Antibody Fv variants against an HPr-rel-A system PqqD family peptide chaperone from Oxalobacteraceae

Target (residues carry no prefix): MKWRAIAGGSSMRNWGDEYVVYNPLSGDSHLLGLAGGQILLKLQQAPLDSKALMEQLATDWQFDSEQDAIAQIDALLTDLGALALIERA

Starting Fv (heavy chain H: and light chain L:, each numbered sequentially): VH: QVQLVQSGAEVKKPGSSVKVSCKASGGSFRLYATHWVRQAPGQGLEYLGYINPGFERTNYNEKFKGRVTITADKSTSTAYMELSSLRSEDTAVYYCARGNADDKKTGRNYWGQGTMVTVSS VL: DVVMTQSPLSLPVTLGQPASISCRSSQSLQYNPDYNNLYWFQQRPGQSPRRLIYKASNRVSGVPDRFSGSGSGTDFTLKISRVEAEDVGVYYCMQAQTGIFTFGQGTKLEIK

Predicted structure:
């Protein structure tokens, strides 16, 4: 099940381990942590599912359990969807 | 490169709580889960749970659900494990552990020096 | 829960001789064709554990090549080709297939 960034994308600015995100459709600003921000950046480039996101994040992140990593990413995707930053593709 | 330094030994009474700290230096604290493992005297290893500060997620071994709380302070690169309603069988050495940068390169992991928690009346 | 069963639990070995430790899981640890979520740790007397083998068969950097891991699915083996005095300690297998890891009971390796 793939997700994608909202149409037109969001403006993002990285400040250390945090991201400030502006959603032009809602007019809202969000502060995302490191994992949420990195996931949103990847979805701005292409629609991805949680397994593909895990594989791309594994360049820098260490996942000790792939099953658990997918669950962690799915939880963040749900949160980003609830913020209207991403949608089902 | 990565070092995990734990807080000192503690002697506690039954029914009280203990909070063990695990300060990380070197490497990225937020990119890796910090795991907690304990070992009663003369016994094997028993897993408690983890926190991943970058995902802001925890997971706990069901045996300790309701008594264990694992937290992290990103500003100090410190993970904490708190165990409440202590019993004599909670007497153990408590370890924190963290993985390396990438299993594809070294496969190393890192363990703290251990924190002895003694529960006695 | 994934149950990990080690055998033997006690392993006296003559210096220079091979040693073999078996680990069996209650469910398959094979994540995909390329790897299994099985790890081996060594705990020397009075020390913290350290990882020896990751993903069933890969030696951690700096671990002597006399250590090797093998197996797939539910059955795994740690072998030491020639036991040295520094190998004394307790060896644990651990599964990482789920988000809650479980360890085998441990195998105490001693020099007889």
């Amino acid at each position: 099940m793939k997700w994608r960034a909202i149409a037109g994308g969001s403006s993002m600015r990285n400040w250390g381990d945090e991201y400030v995100v502006y959603n032009p459709l809602s007019g809202d600003s969000h502060l995302l942590g490191l994992a949420g921000g990195q996931i949103l950046l990847k979805l701005q480039q292409a629609p991805l599912d949680s397994k593909a996101l895990m594989e791309q994040l594994a360049t820098d992140w260490q996942f000790d359990s792939e099953q658990d990593a997918i669950a962690q990413i799915d939880a963040l995707l749900t949160d980003l969807g609830a913020l209207a930053l991403i949608e089902r593709a | 490169q990565v070092q995990l330094v734990q807080s000192g030994a503690e002697v506690k009474k039954p029914g009280s709580s203990v909070k063990v700290s695990c300060k990380a230096s070197g490497g990225s604290f937020r990119l890796y889960a910090t795991h907690w493992v304990r070992q009663a005297p003369g016994q094997g290893l028993e897993y408690l749970g983890y926190i991943n500060p970058g995902f802001e997620r925890t997971n706990y071994n069901e045996k300790f659900k309701g008594r264990v709380t694992i937290t992290a302070d990103k500003s100090t690169s410190t993970a904490y494990m708190e165990l409440s309603s202590l019993r004599s069988e909670d007497t153990a050495v408590y370890y924190c552990a963290r993985g390396n940068a990438d299993d594809k390169k070294t496969g190393r992991n890192y363990w703290g020096q251990g924190t002895m928690v003694t529960v006695s009346s | 829960d994934v149950v990990m069963t080690q055998s033997p639990l006690s392993l006296p070995v003559t210096l220079g001789q091979p040693a073999s430790i078996s680990c069996r899981s209650s469910q398959s640890l094979q994540y995909n064709p390329d790897y299994n979520n099985l790890y081996w740790f060594q705990q020397r007397p009075g020390q913290s554990p350290r990882r020896l083998i990751y993903k069933a068969s890969n030696r951690v950097s700096g671990v002597p090549d006399r250590f090797s891991g093998s197996g797939s699915g539910t059955d795994f083996t740690l072998k030491i080709s020639r036991v040295e005095a520094e190998d004394v300690g307790v060896y644990y297998c651990m599964q990482a297939q789920t988000g809650i890891f479980t360890f085998g009971q441990g195998t105490k390796l001693e020099i007889k």

All structures and effects on binding described here are computed predictions, not measurements.

1. With the starting Fv as the reference, what does H:Leu31 to Val in CDR-H1 do? Result: It is predicted to be harmful, and the reference stays. The leucine rests against Asp60 and Trp61. Shorter valine may not reach them, but the variant gives no reliable structure to check.

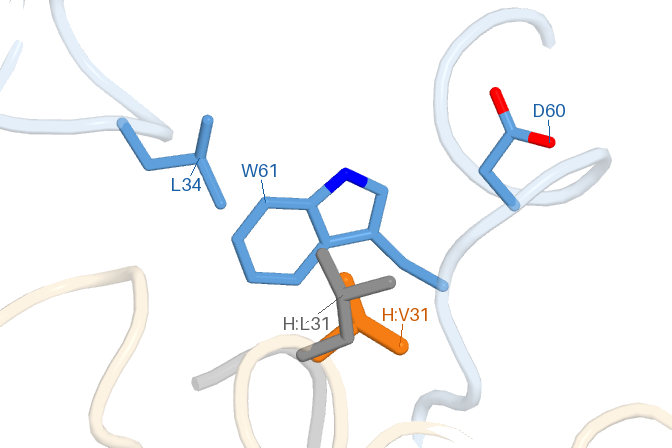
H:Leu31 to Val near Leu34, Asp60 and Trp61, with the old side chain gray, the new one orange and target residues blue. In every panel, a dashed line is a polar contact in that particular model; the text follows the consensus of the predictions, so the two can differ.

2. What follows from H:Gly99 to His in CDR-H3? Result: The substitution is predicted to be helpful and enters the reference. Glycine makes no lasting contact, whereas histidine lies against Asp64. Neighbouring H:Asn100 gains hydrogen bonds to Asp64 and the Phe63 backbone, which may help offset a lost salt bridge between L:Lys55 and Glu66.

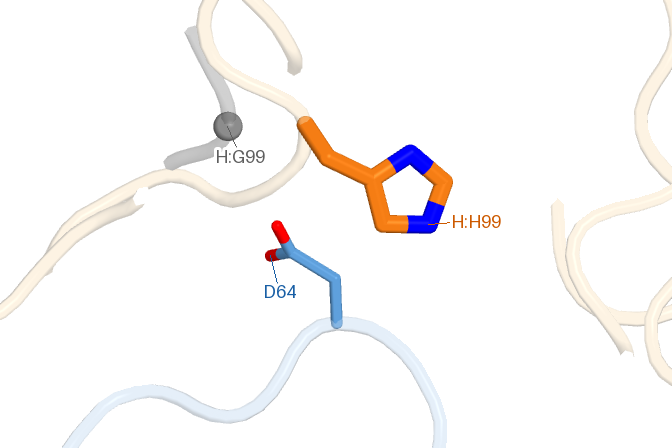
H:Gly99 to His beside Asp64, with the old binder laid onto the new pose.

3. How do H:Tyr32 to Ala in CDR-H1 and L:Gln97 to Tyr in CDR-L3 fare together? Result: The pair is predicted to be helpful, and both carry forward. Alanine still touches Gln62, so that contact needs no ring. L:Tyr97 keeps the backbone hydrogen bond to Ser65 and adds packing against Gln67, while L:Asn37 gains a hydrogen bond to Glu66. Neither substitution can be credited alone.

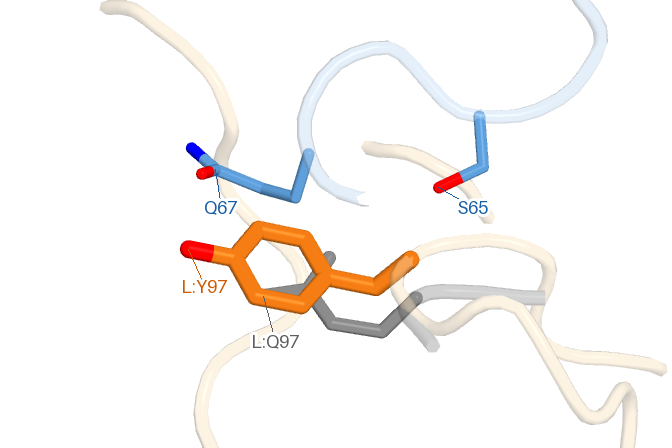
L:Gln97 to Tyr beside Ser65 and Gln67.

4. What about H:Arg30 to Leu with H:Leu31 to Lys? Result: Predicted to be helpful, this variant becomes the reference. H:Leu30 gives up a salt bridge to Asp17 but still touches it and adds hydrophobic contact with Leu34. H:Lys31 retains the packing on Asp60 and Trp61 and the backbone hydrogen bond with Gln62, while reaching Leu34 and forming a salt bridge to Asp60. Better coverage of Leu34 may contribute.

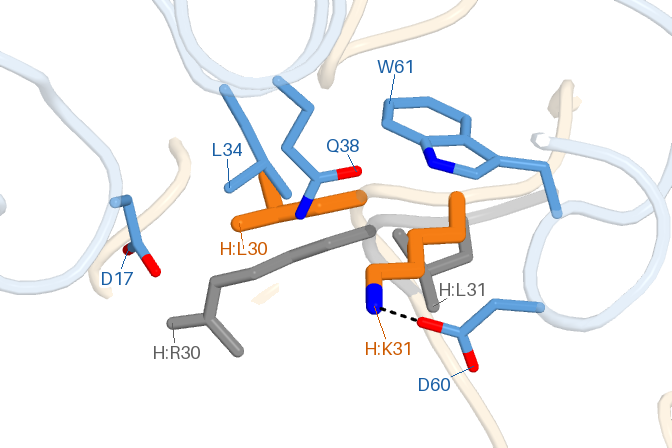
H:Arg30 to Leu and H:Leu31 to Lys near Asp17, Leu34, Asp60 and Trp61.

5. What happens with H:Arg57 to Tyr in CDR-H2, H:His99 to Gly, and L:Tyr35 to Ile in CDR-L1? Result: The combination is predicted to be helpful, and the reference takes all three. Tyrosine settles against the helical residues Gln72 and Ala75, which arginine only grazed. Glycine gives up the Asp64 contact, and isoleucine touches Glu66 without the former hydrogen bond. Elsewhere, H:Ala101 meets Trp61, and hydrogen bonds form from H:Asn52 to Gln72 and from H:Lys104 to the Thr59 backbone. These gains seem to outweigh the losses, which include the H:Lys31 salt bridge and the bond from H:Asn100 to Phe63.

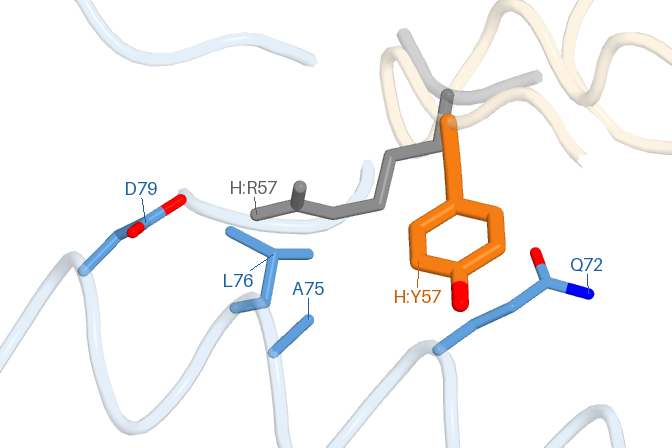
H:Arg57 to Tyr beside Gln72, Ala75, Leu76 and Asp79.

6. What is the effect of H:Leu30 to Trp, H:Gly54 to Tyr in CDR-H2, and L:Tyr31 to Asn in CDR-L1? Result: They are predicted to be very harmful and are dropped. In the reference, H:Leu30 touches Asp17 and Leu34, H:Gly54 shares a backbone hydrogen bond with Ala35, and L:Tyr31 lies against Glu66 and Gln67. Large rings might crowd the helix at Leu34 and Ala35, but the variant cannot be placed reliably.

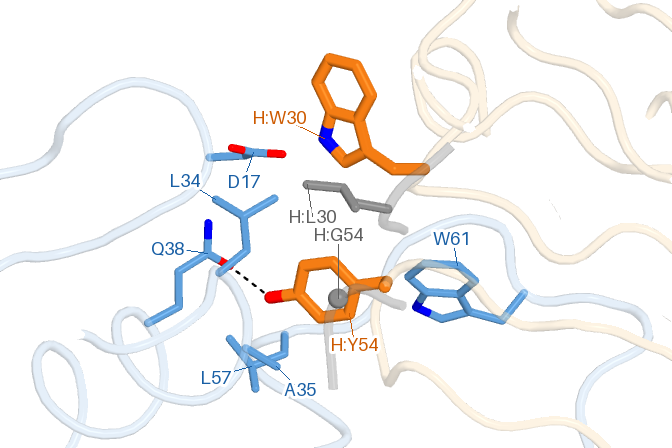
H:Leu30 to Trp and H:Gly54 to Tyr near Asp17, Leu34, Ala35 and Trp61.

7. How does H:Gly99 to Leu with L:Tyr31 to Phe compare? Result: This pair is predicted to be harmful, so the reference holds. Leucine only brushes Asp64, while phenylalanine keeps Glu66 and Gln67 and adds Ile70. H:Lys31 regains its Asp60 salt bridge, but H:Ala101 loses Trp61, and H:Lys104 loses Trp61 and Gln62. Disturbed CDR-H3 packing is a plausible cause.

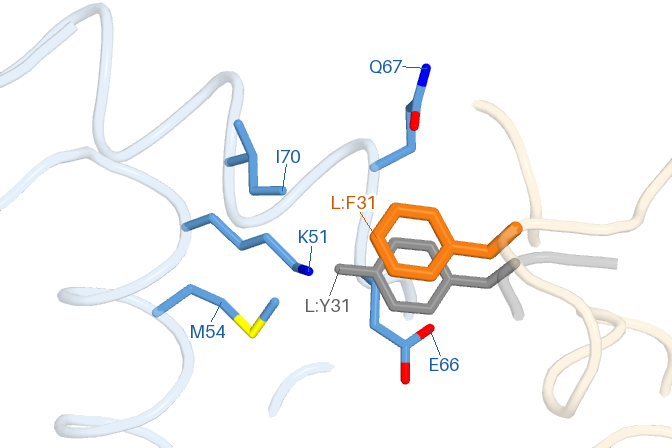
L:Tyr31 to Phe near Glu66, Gln67 and Ile70.

8. What do L:Tyr31 to Lys and L:Tyr97 to Lys do? Result: The lysines are predicted to be harmful and are not kept. L:Lys31 forms a salt bridge with Glu66, and L:Lys97 preserves the backbone bond to Ser65, but neither covers Gln67. L:Ile35 also loses Glu66. The new charge pair apparently cannot replace the lost packing.

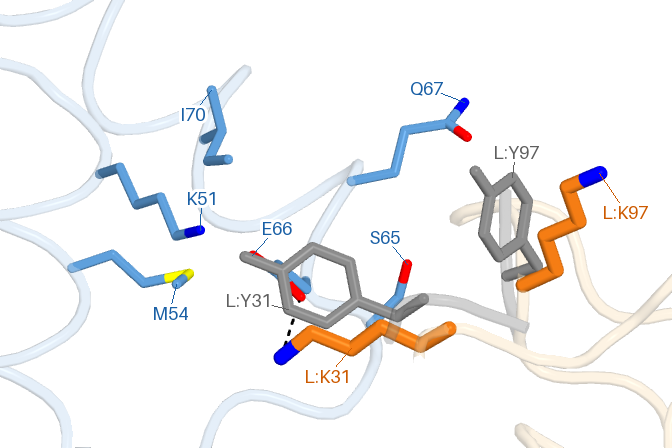
L:Tyr31 to Lys and L:Tyr97 to Lys around Ser65, Glu66 and Gln67.

9. What comes of H:Tyr57 to Glu with L:Tyr31 to Trp? Result: The variant is predicted to be strongly harmful and is set aside. The Fv adopts a different pose. H:Glu57 hydrogen-bonds to Ser11 instead of covering Gln72 and Ala75, and L:Trp31 meets Ile6, Ala7 and Leu25 instead of Glu66 and Gln67. The contacts do not reveal which substitution drives the move.

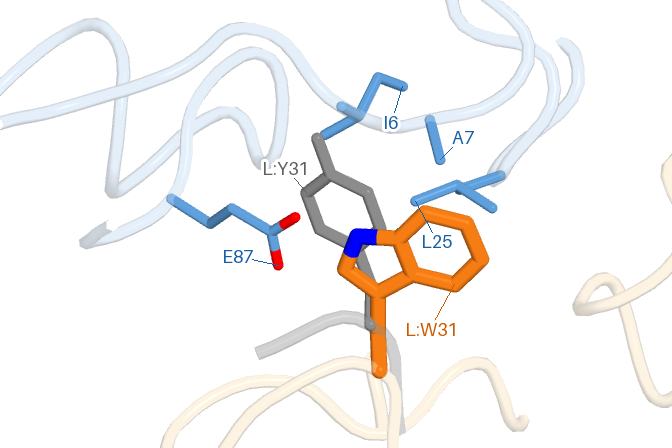
L:Tyr31 to Trp near Ile6, Ala7 and Leu25, with the old binder laid onto the new pose.

10. What about H:Phe55 to Gln in CDR-H2 and H:Ala101 to Leu in CDR-H3? Result: Together they are predicted to be very harmful, and neither is retained. H:Phe55 occupies a largely hydrophobic pocket formed by Ala35, Trp61, Phe63, Gln72, Ile73 and Leu76, and H:Ala101 touches Trp61. Polar glutamine probably suits that pocket poorly, and leucine may crowd Trp61, though no dependable structure confirms either idea.

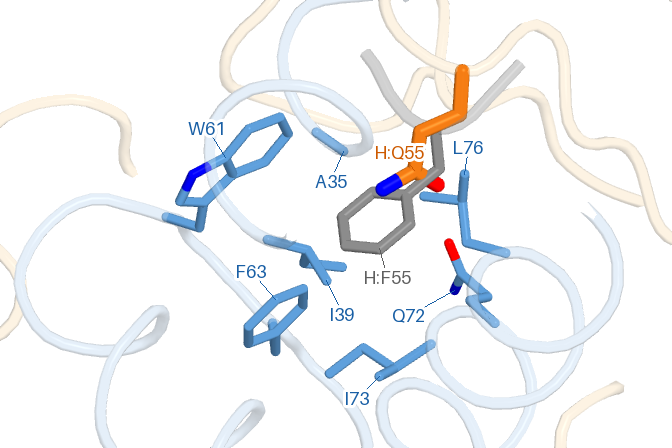
H:Phe55 to Gln among Ala35, Trp61, Phe63, Ile73 and Leu76, with the variant laid onto the reference pose.

11. How do H:Ala32 to Tyr and, in CDR-H3, H:Lys104 to Tyr fare? Result: Predicted to be very harmful, they leave the reference unchanged. H:Lys104 lies along Trp61 and Gln62 and hydrogen-bonds to the Ala58 and Thr59 backbone, a plausible fit for a flexible, positive side chain at a helix end. Its replacement merely skims Ala58 and Gln62. H:Tyr32 still touches Gln62, but H:Lys31 loses its backbone bond there while regaining the Asp60 salt bridge.

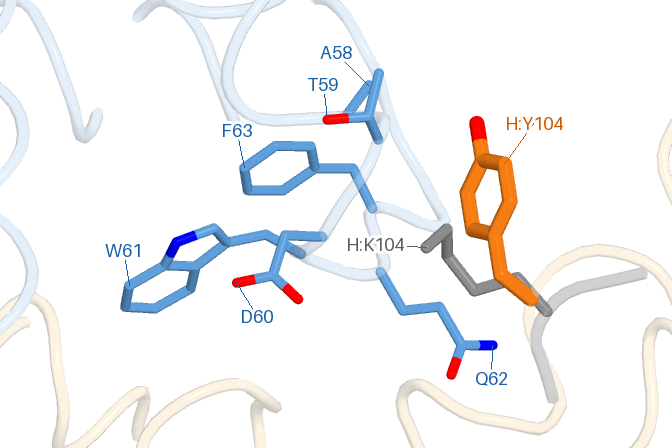
H:Lys104 to Tyr near Ala58, Thr59, Trp61 and Gln62.

12. What follows from H:Lys31 to Phe, H:Phe55 to Val and L:Ile35 to Lys? Result: The set is predicted to be highly harmful and is discarded. H:Phe31 preserves the lysine's contacts and adds Asp60. Smaller H:Val55 loses Ala35, Phe63 and Ile73, and L:Lys35 hardly reaches Glu66 despite its opposite charge. The bond from H:Gly54 to Ala35 also disappears. An underfilled pocket probably contributes.

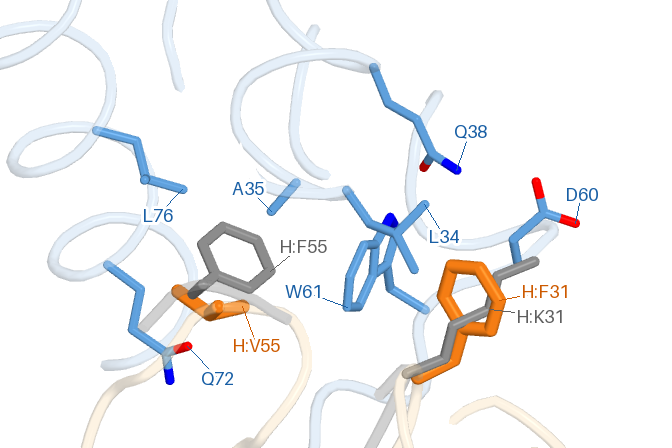
H:Lys31 to Phe and H:Phe55 to Val near Leu34, Asp60, Trp61, Gln72 and Leu76.

13. What happens when H:Tyr50 to Thr in CDR-H2 accompanies H:Lys104 to Tyr? Result: This is predicted to be very harmful, and the reference stands. H:Tyr50 both packs and hydrogen-bonds with Asp68 and Gln72, whereas threonine seems too short to reach. H:Tyr104 only grazes Ala58, losing the lysine's hydrogen bonds. A new bond from H:Tyr57 to Asp68 and a restored H:Lys31 salt bridge do not compensate.

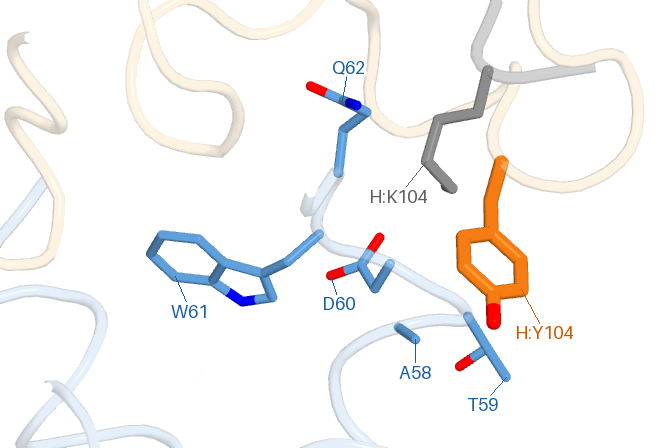
H:Lys104 to Tyr beside the stretch from Ala58 to Gln62.

14. What do H:Ala32 to Tyr, L:Tyr31 to Arg and, in CDR-L3, L:Phe101 to Thr do? Result: They are predicted to be strongly harmful and are not adopted. H:Tyr32 keeps the Gln62 contact, but threonine loses the ring's packing against Asp64. Arginine forms a salt bridge with Glu66, yet gives up Gln67 and approaches the target's Lys51, where like charges may repel.

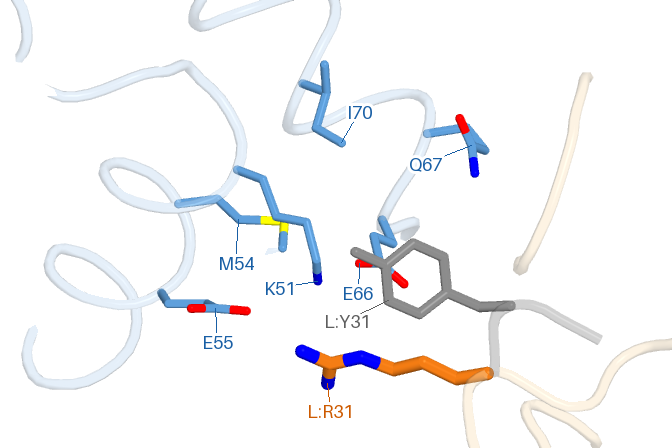
L:Tyr31 to Arg near Lys51, Glu66 and Gln67.

15. How does H:Ala32 to Ser with L:Tyr31 to Phe compare? Result: The pair is predicted to be harmless, with no clear gain, so the reference remains. Serine touches Gln62 as alanine does. Phenylalanine keeps Glu66 and Gln67 and adds Met54 and Ile70. The tyrosine hydroxyl thus appears dispensable, making H:Leu99 the likelier problem in variant 7.

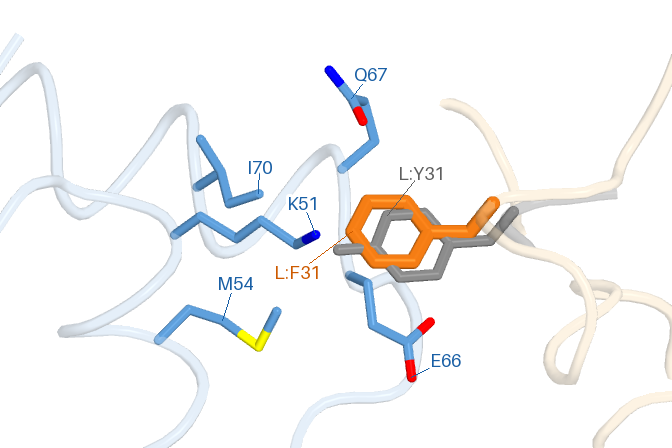
L:Tyr31 to Phe among Met54, Glu66, Gln67 and Ile70.

16. What about H:Ala32 to Ser with L:Ala96 to Ser in CDR-L3? Result: These are predicted to be harmless, about level with the reference, and are not carried forward. Both positions keep their contacts and add hydrogen bonds, H:Ser32 to Gln62 and L:Ser96 to the Asp64 backbone, while H:Lys104 loses Trp61. The new bonds may do little more than replace bonds to water.

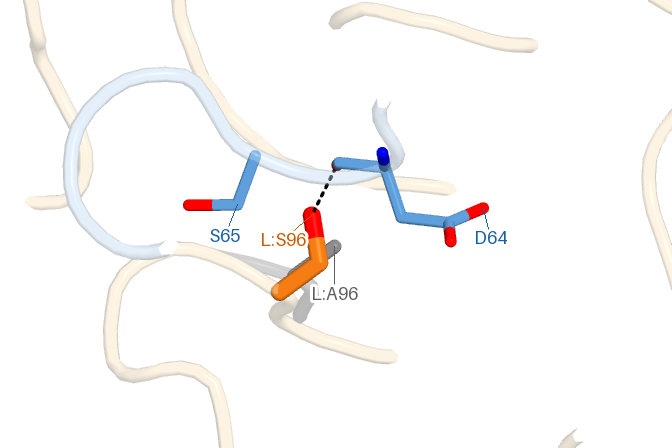
L:Ala96 to Ser beside Asp64 and Ser65.

The best design overall is variant 5, which has a confidently modelled interface and is predicted to bind far better than the start. It differs by H:Leu30, H:Lys31, H:Ala32, H:Tyr57, L:Ile35 and L:Tyr97.

Final Fv: VH: QVQLVQSGAEVKKPGSSVKVSCKASGGSFLKAATHWVRQAPGQGLEYLGYINPGFEYTNYNEKFKGRVTITADKSTSTAYMELSSLRSEDTAVYYCARGNADDKKTGRNYWGQGTMVTVSS VL: DVVMTQSPLSLPVTLGQPASISCRSSQSLQYNPDINNLYWFQQRPGQSPRRLIYKASNRVSGVPDRFSGSGSGTDFTLKISRVEAEDVGVYYCMQAYTGIFTFGQGTKLEIK

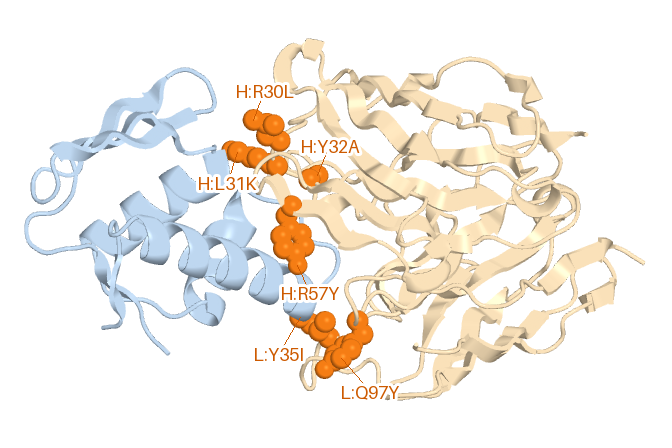
The final complex, with the target pale blue, the binder pale orange and side chains that differ from the start as orange spheres.

On the heavy chain, the predictions favor a large hydrophobic ring at H:55 in the pocket beside Trp61 and Phe63, with tyrosines at H:50 and H:57 along the Gln72 helix. They also favor H:Leu30 and H:Lys31 over Leu34, H:Lys104 reaching the backbone of Ala58 and Thr59, and small residues at H:32, H:54 and H:101.

On the light chain, they favor covering Asp64 through Gln67 with tyrosine or phenylalanine at L:31, together with L:Ile35, L:Tyr97 and L:Phe101. In the model, L:Arg51 and L:Lys55 already supply salt bridges to Asp64 and Glu66, supported by hydrogen bonds from H:His35 and L:Asn37.

The predictions disfavor shrinking H:Phe55 or H:Tyr50, putting tyrosine at H:54 or H:104, and trading light-chain packing for extra positive charge. Most of these preferences come from combined substitutions, so the share of each position remains an inference.